# Fitting a nanobody to a HicB-like antitoxin

The binder covers a largely nonpolar stretch of a Pseudomonas HicB-like antitoxin: one face of a helix, which also carries a few charges, and the proline-containing loops beside it.

Target sequence: MHYPIIIEWGDERTAPGIEIPDIPGAVTAGATFEEAYDAAIEIVQTLLQKIRAEGLQIPLPTSVNKHRDNPEFAGRGWGMLKI

Starting nanobody: QVQLVESGGGSVQAGGSLRLSCAASGTVGNILLMGWFRQAPGKEREGVAALFVKDGRAYYADSVKGRFTVSLDNAKNTVYLQMNSLKPEDTALYYCAAYVVVLRGGIISSIDDYWGQGTQVTVSA

Backbone model:
């Protein structure tokens, strides 16, 4: 599965980070983008494993196109999180 | 740490309604997902309904769609389960659970789950 992610590259005052629009509140950061990305994989895998174990439907990924029109995400950099 | 207290369980006849409440306390700002789960005698625990705290997006088991509604009062950190058109097969111990992000140095590192003690729902024919 591939979840669209919002990439924050960071600067001198802020760490690089990742937001996952299809999993509201799943925001990770790290000293590097790779650390933020690895944290995002673990968080999503852990959440989906816990939800599936209980028989609930998981939050499914949607396309970047569905998110681009949201003013909250306007002008943002996009990537994909492979699960 | 998060603590969960359920209330609202009871006995009703088939076709009746009940409303469950689950109040969260402690480090509630880190809750990602809250929901309701149930376990009937001799069965495995199953998910009933859950929502993301950030935006209220809700998910339901197929067996309860159209009959149950999960909702959140952000000000009270309380999730509700409105159960309508109850059936005898809805009889179970209902648990509230919260999935909480764990921070290390201000960075999300894992997810822990916290569970309430459960509240009994009994639906008679």
């Amino acid at each position: 599965m591939h979840y669209p992610i919002i990439i924050e590259w960071g600067d001198e005052r802020t760490a690089p980070g990742i937001e996952i629009p299809d999993i509201p509140g799943a925001v990770t950061a790290g000293a590097t983008f790779e650390e933020a990305y690895d944290a995002a994989i673990e968080i999503v895998q852990t959440l989906l494993q816990k939800i599936r174990a209980e028989g609930l439907q998981i939050p499914l990924p949607t396309s970047v196109n569905k998110h681009r029109d949201n003013p909250e995400f306007a002008g943002r950099g996009w990537g994909m999180l492979k699960i | 740490q998060v603590q969960l207290v359920e209330s609202g369980g009871g006995s009703v006849q088939a076709g009746g309604s009940l409303r469950l409440s689950c109040a969260a306390s402690g480090t509630v700002g880190n809750i990602l997902l809250m929901g309701w789960f149930r376990q009937a005698p001799g069965k495995e625990r199953e998910g009933v309904a859950a929502l993301f705290v950030k935006d209220g997006r809700a998910y339901y088991a197929d067996s309860v769609k159209g009959r149950f509604t999960v909702s959140l009062d952000n000000a009270k950190n309380t999730v509700y389960l409105q159960m309508n058109s109850l059936k005898p097969e809805d009889t179970a111990l209902y648990y509230c659970a919260a999935y909480v992000v764990v921070l290390r140095g201000g960075i999300i590192s894992s997810i822990d789950d916290y569970w309430g003690q459960g509240t009994q729902v009994t639906v008679s024919a």

Numbering runs sequentially along each chain, without an antibody numbering scheme. All structures and effects here are a model's predictions, plausible but untested. Each mutant is made from and compared with the template, meaning the best design so far. Mutations are always in the binder.

## 1. L32Y, D55S and Y99F

What follows from L32Y in CDR1, D55S in CDR2 and Y99F in CDR3 together?

Computed binding goes down sharply. In the template, L32 lies against target G25 and L47, D55 against target P24, and Y99 against target K50. The mutant has no reliable docked structure, and the loss cannot be assigned to any one mutation.

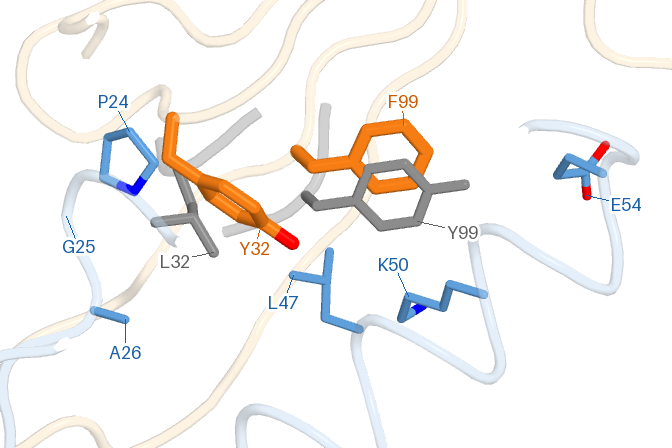
L32Y and Y99F near target G25, L47 and K50, with old side chains gray, new ones orange and target residues blue. Here and below, any dashes link polar atoms that lie close in one sampled model; a bond that most other predictions lack is treated as absent in the text.

## 2. F52M

How does a flexible methionine compare with the ring at CDR2 position 52?

F52M scores far below the template. Phenylalanine spans target I23, P24, L47 and P59, whereas methionine retains only I23. Binder R57 also shifts from target P24 to D22. Greasiness alone seems insufficient for this nonpolar patch.

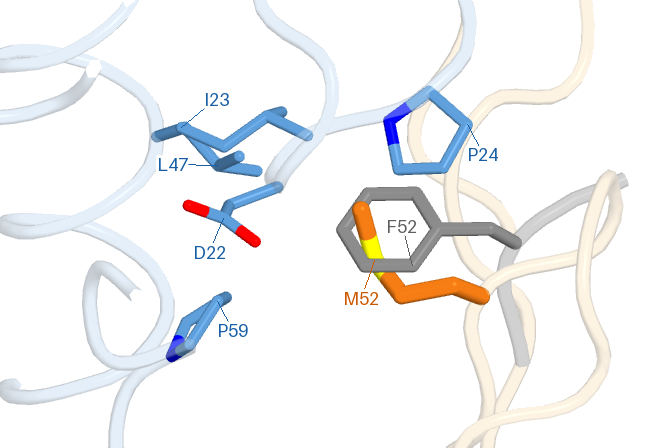
F52M with target I23, P24, L47 and P59.

## 3. D113W

What happens when an acid in CDR3 becomes a large aromatic?

D113W is predicted to be tolerated, with no real gain, so the template stays. The salt bridge to target K50 gives way to packing on K50 and L47. Binder Y99 leaves K50 for target T46 and a backbone hydrogen bond with I43, while binder R45 sits near the like-charged K50. Binder L32 and I108 lose target L47 and I43, respectively. Gains and losses may simply cancel.

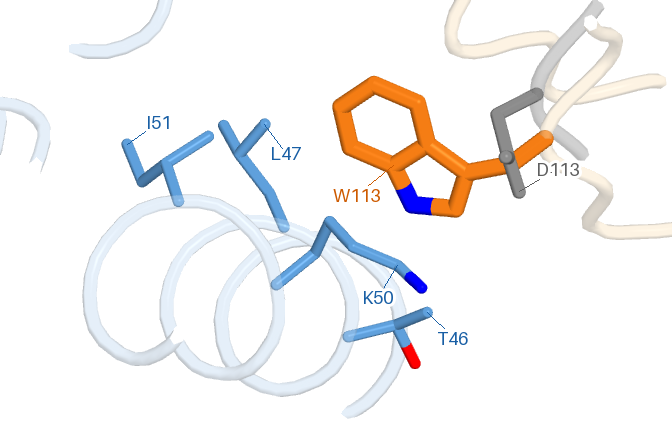
D113W with target T46, L47, K50 and I51.

## 4. L32M, Y99E and I111L

How does the binder fare with L32M in CDR1 plus Y99E and I111L in CDR3?

This mutant comes out far behind in the prediction. The original residues all touch the target helix, with I111 stretching across target I43, T46, L47 and K50. The model cannot place the mutant with confidence, and the three effects are inseparable.

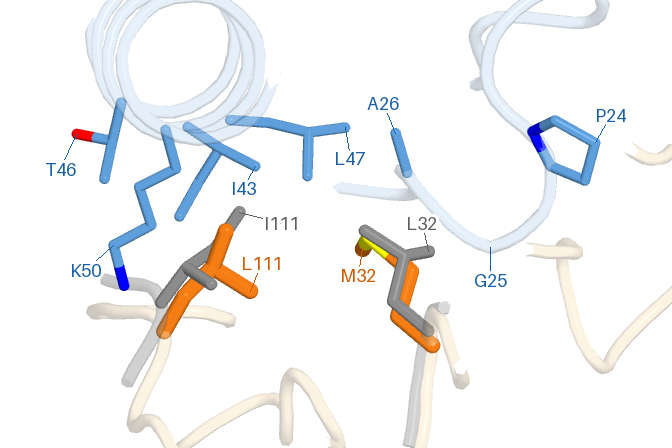
I111L and L32M with target G25, I43, T46, L47 and K50.

## 5. Y99D

What does an aspartate do at CDR3 position 99?

Y99D is predicted to be severely damaging. Tyrosine rests against target K50, and although an acid might in principle pair with that lysine, no dependable complex emerges. The position probably needs packing surface that a short, charged side chain lacks.

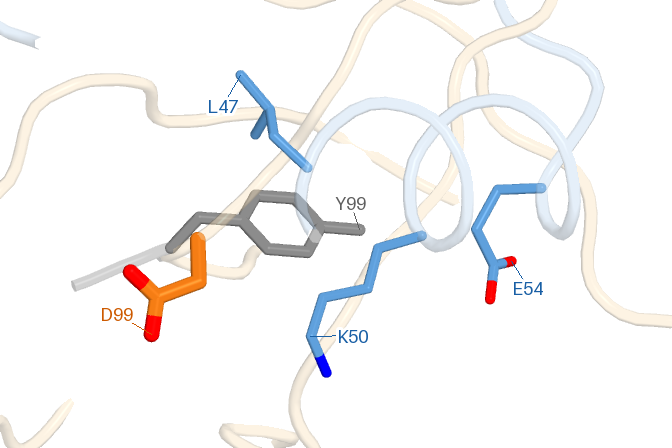
Y99D laid onto the earlier design's pose, with target L47, K50 and E54.

## 6. I108Y

How does tyrosine compare with isoleucine at CDR3 position 108?

I108Y comes out ahead in the prediction and joins the template. Isoleucine touches target T28 and I43, while tyrosine keeps only I43, so the contacts do not explain the gain. A broad ring with a polar tip may suit this edge of the helix.

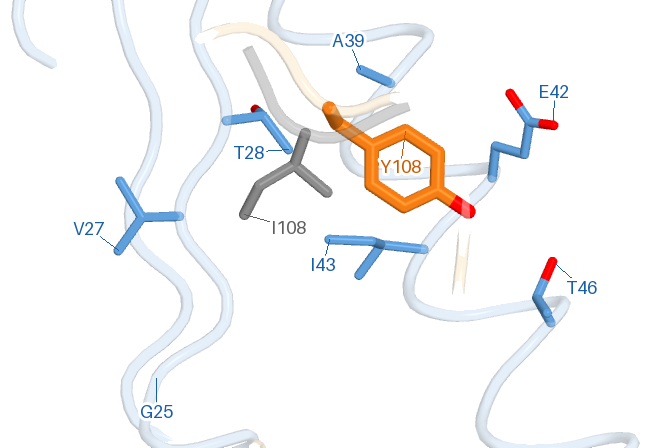
I108Y with target T28, A39, E42 and I43.

## 7. F52I

What is the effect of a branched aliphatic residue at position 52?

Computed binding goes down steeply with F52I. Isoleucine holds target P24 and P59 but gives up I23 and L47. Binder L32 picks up target I23, but binder R57 loses its hydrogen bond to the backbone of target P21. Like methionine, isoleucine appears to cover only part of the patch.

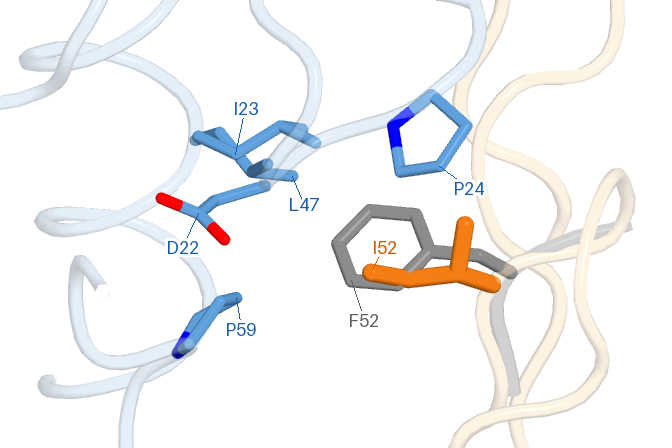
F52I with target I23, P24, L47 and P59.

## 8. F52W

And a larger ring at the same position?

F52W is expected to hurt badly. Tryptophan keeps all of phenylalanine's partners and adds target I51, which binder L33 now touches too. However, binder L32 loses target L47. The contacts hardly account for so large a drop, though the extra bulk may disturb neighbouring packing.

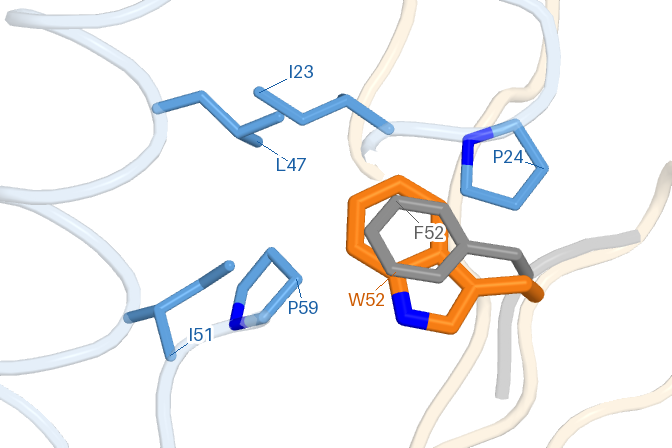
F52W with target I23, P24, L47, I51 and P59.

## 9. L32W

What does tryptophan do at CDR1 position 32?

L32W scores far below the template. Leucine fits against target G25 and L47, where the loop meets the helix, while the mutant has no convincing bound arrangement. A glycine lets a partner approach closely, which may leave little room for a rigid double ring.

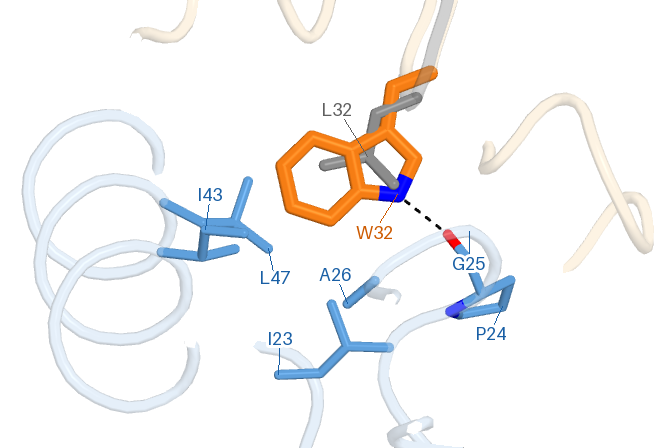
L32W with target P24, G25, A26 and L47.

## 10. Y99I

How does a nonpolar, nonaromatic residue perform at position 99?

Y99I falls behind in the prediction, though less drastically than Y99D. In the present template, tyrosine touches target L47 and K50, and isoleucine reaches only L47. Binder L32 and L33 gain target A26 and I51, respectively, while binder F37 loses target L56. Isoleucine probably preserves some packing but is too short to lie along the lysine.

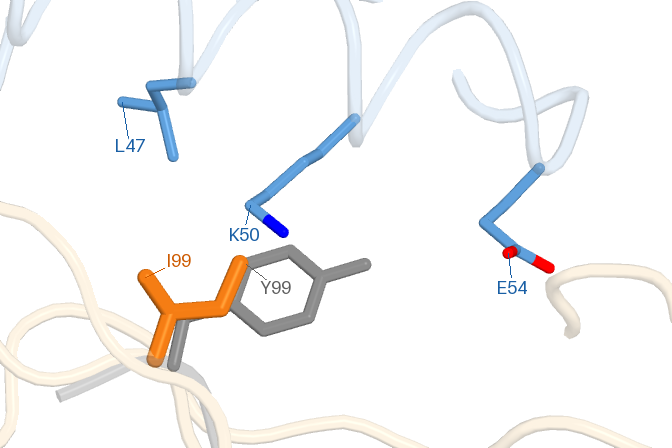
Y99I with target L47, K50 and E54.

## 11. L32F

What about a single aromatic ring at position 32?

L32F is predicted to be very damaging. The ring keeps target L47 but loses G25. CDR2 loosens as well: binder F52 leaves target I23, D55 leaves target P24, and R57 loses its hydrogen bond to target P21. A new backbone hydrogen bond between binder Y108 and target V27 does not compensate. The ring plausibly shifts the whole fit.

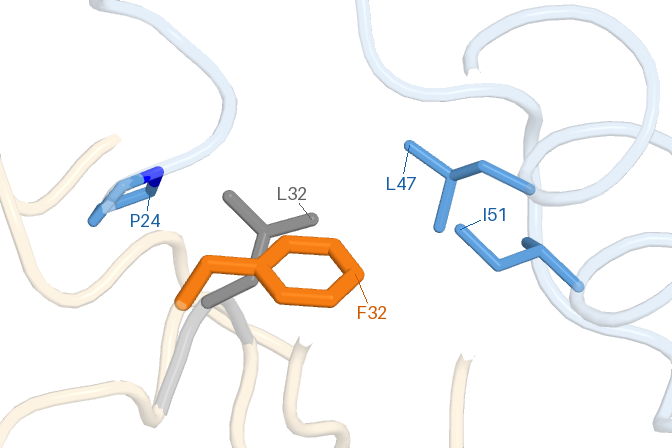
L32F with target P24, L47 and I51, the old binder laid onto the new pose.

## 12. Y99Q

How does a neutral polar residue fare at position 99?

With Y99Q, computed binding goes down heavily. No trustworthy structure replaces tyrosine's packing on target L47 and K50. Glutamine is uncharged, so charge alone is unlikely to explain the aspartate result. Both lack a broad nonpolar face.

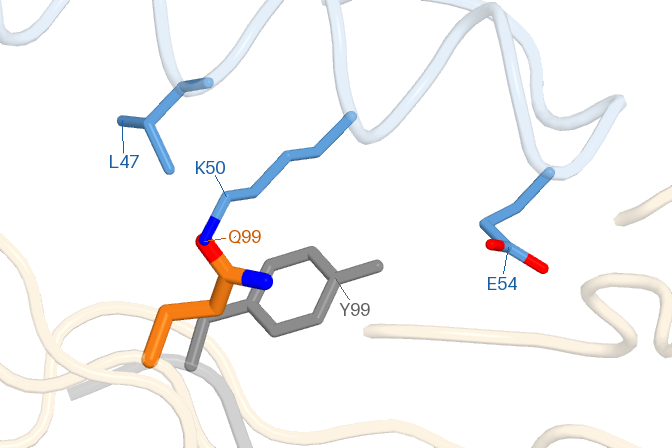
Y99Q with target L47, K50 and E54.

## 13. L33F

What happens when CDR1 position 33 gains a ring?

L33F is predicted to be advantageous and is carried forward with I108Y. Leucine only grazes target I51, whereas phenylalanine settles against I51 and L56. Framework K65 of the binder also gains a hydrogen bond to target Q57. The ring likely fills nonpolar space left open at the end of the helix.

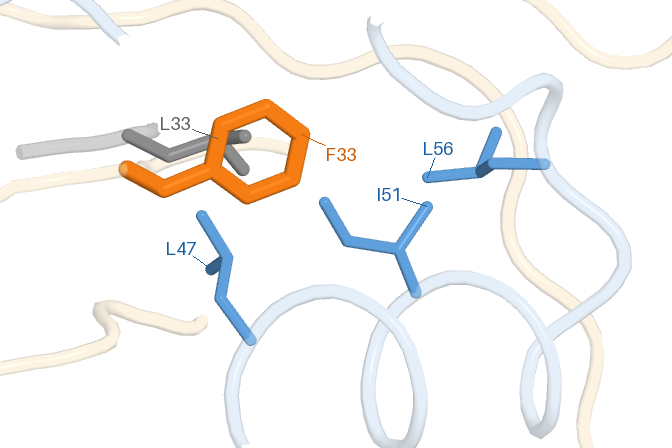
L33F with target L47, I51 and L56.

## 14. I107Y

What does tyrosine do at CDR3 position 107?

I107Y scores level with the template and is not kept. Isoleucine has no consistent partner in this template, while tyrosine reaches target A29, G30 and A31. Touching these small, peripheral residues apparently adds little.

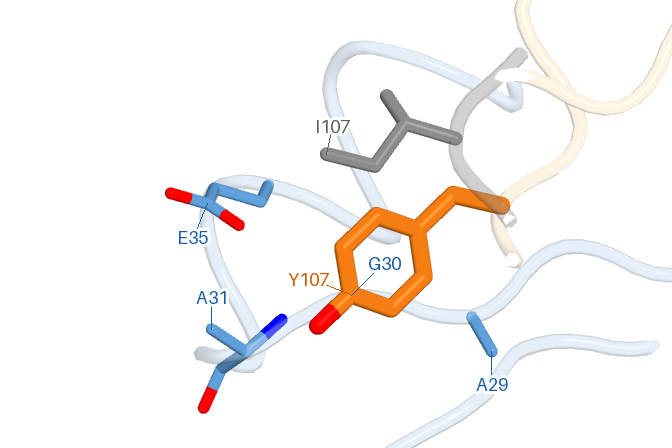
I107Y with target A29, G30 and A31.

## 15. S110G

What comes of removing the side chain at CDR3 position 110?

S110G is predicted to be tolerated without benefit, and the template is unchanged. Neither serine nor glycine makes lasting contact with the target, which fits the neutral result.

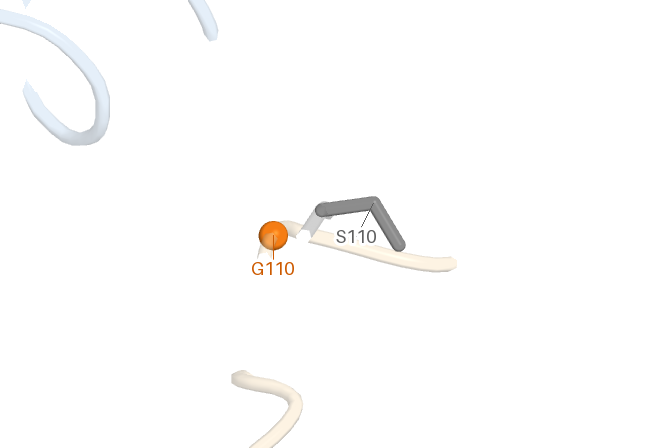
S110G, with no target residue close enough to be drawn.

## 16. L32F, F33L and K54R

How do L32F and F33L in CDR1 combine with K54R in CDR2?

The combination is expected to hurt greatly. F32 keeps target G25 and L47 this time, but L33 loses target L56 and only brushes I51 and L47. R54 keeps target P24, drops G25 and forms a salt bridge to target E19. Earlier mutants make both CDR1 mutations likely culprits, leaving the effect of K54R unknown.

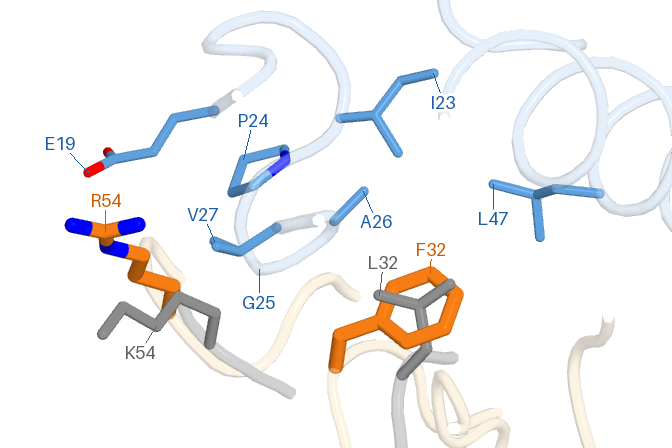
L32F and K54R with target E19, P24, G25 and L47.

## 17. V53P, L103E and S110G

What results from V53P in CDR2 with L103E and S110G in CDR3?

Computed binding goes up, and all three enter the template. None of these positions steadily touches the target before or after, yet binder L32 gains target A26 and binder F33 gains target L47. An indirect effect on loop shape is possible. S110G alone is neutral, but no single mutation can be credited.

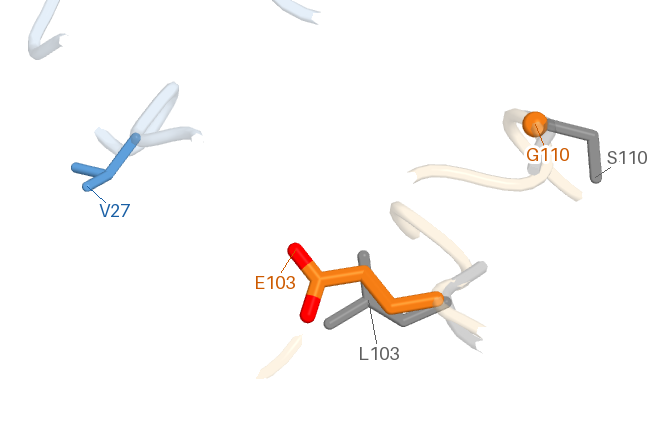
L103E and S110G, with target V27.

## 18. F52V

How does valine perform at position 52?

F52V comes out far behind in the prediction. Phenylalanine bridges target I23, P24, L47 and P59, and with valine the model settles on no credible complex. This small side chain presumably leaves much of the patch uncovered.

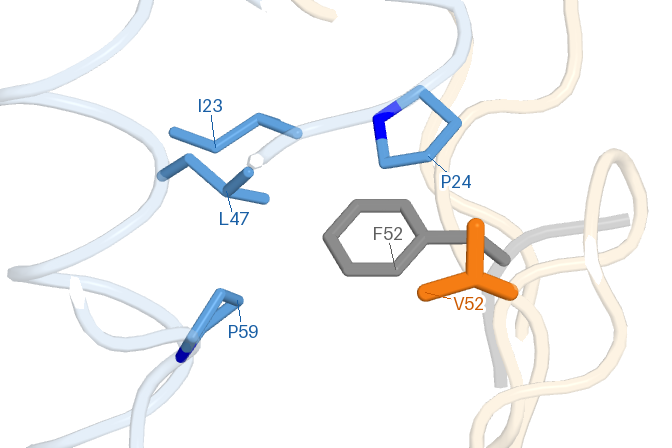
F52V with target I23, P24, L47 and P59.

## What this target wants

The best design is mutant 17, carrying L33F, V53P, L103E, I108Y and S110G. It scores far above the starting nanobody, and its interface is predicted with confidence.

Final sequence: QVQLVESGGGSVQAGGSLRLSCAASGTVGNILFMGWFRQAPGKEREGVAALFPKDGRAYYADSVKGRFTVSLDNAKNTVYLQMNSLKPEDTALYYCAAYVVVERGGIYSGIDDYWGQGTQVTVSA

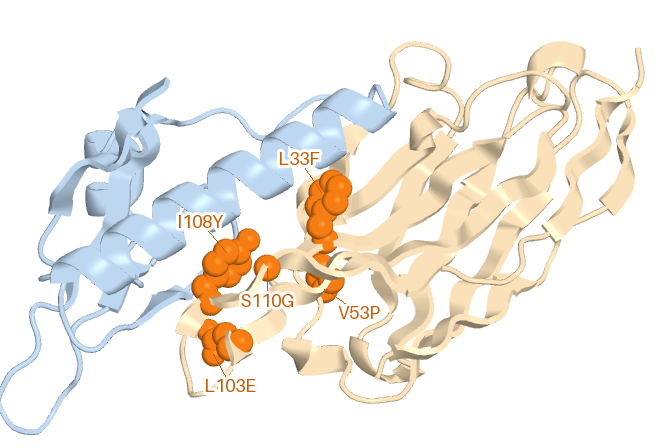
The final complex, with the target pale blue, the binder pale orange and side chains that differ from the start as orange spheres.

The predictions favor closely fitted nonpolar side chains around target L47. Binder position 32 prefers leucine, against target G25, A26 and L47, while position 33 benefits from phenylalanine, against target L47, I51 and L56. Position 52 wants phenylalanine to link the target's helix to I23, P24 and P59.

In CDR3, the predictions favor Y99 along target L47 and K50, and Y108, which finally lies on target A39, E42 and I43. Binder I111 also packs on the helix, though it is never varied alone.

Polar contacts surround this core. Binder R45 and the G47 backbone engage target E54, and binder R57 bonds to the backbone of target P21, all untested by mutation. The salt bridge from binder D113 to target K50 can be traded for tryptophan packing at little predicted cost.

The predictions argue against aromatics at binder position 32, smaller or larger replacements for F52, and short or polar substitutes for the ring of Y99. Extra contacts alone are no guide to a better design here.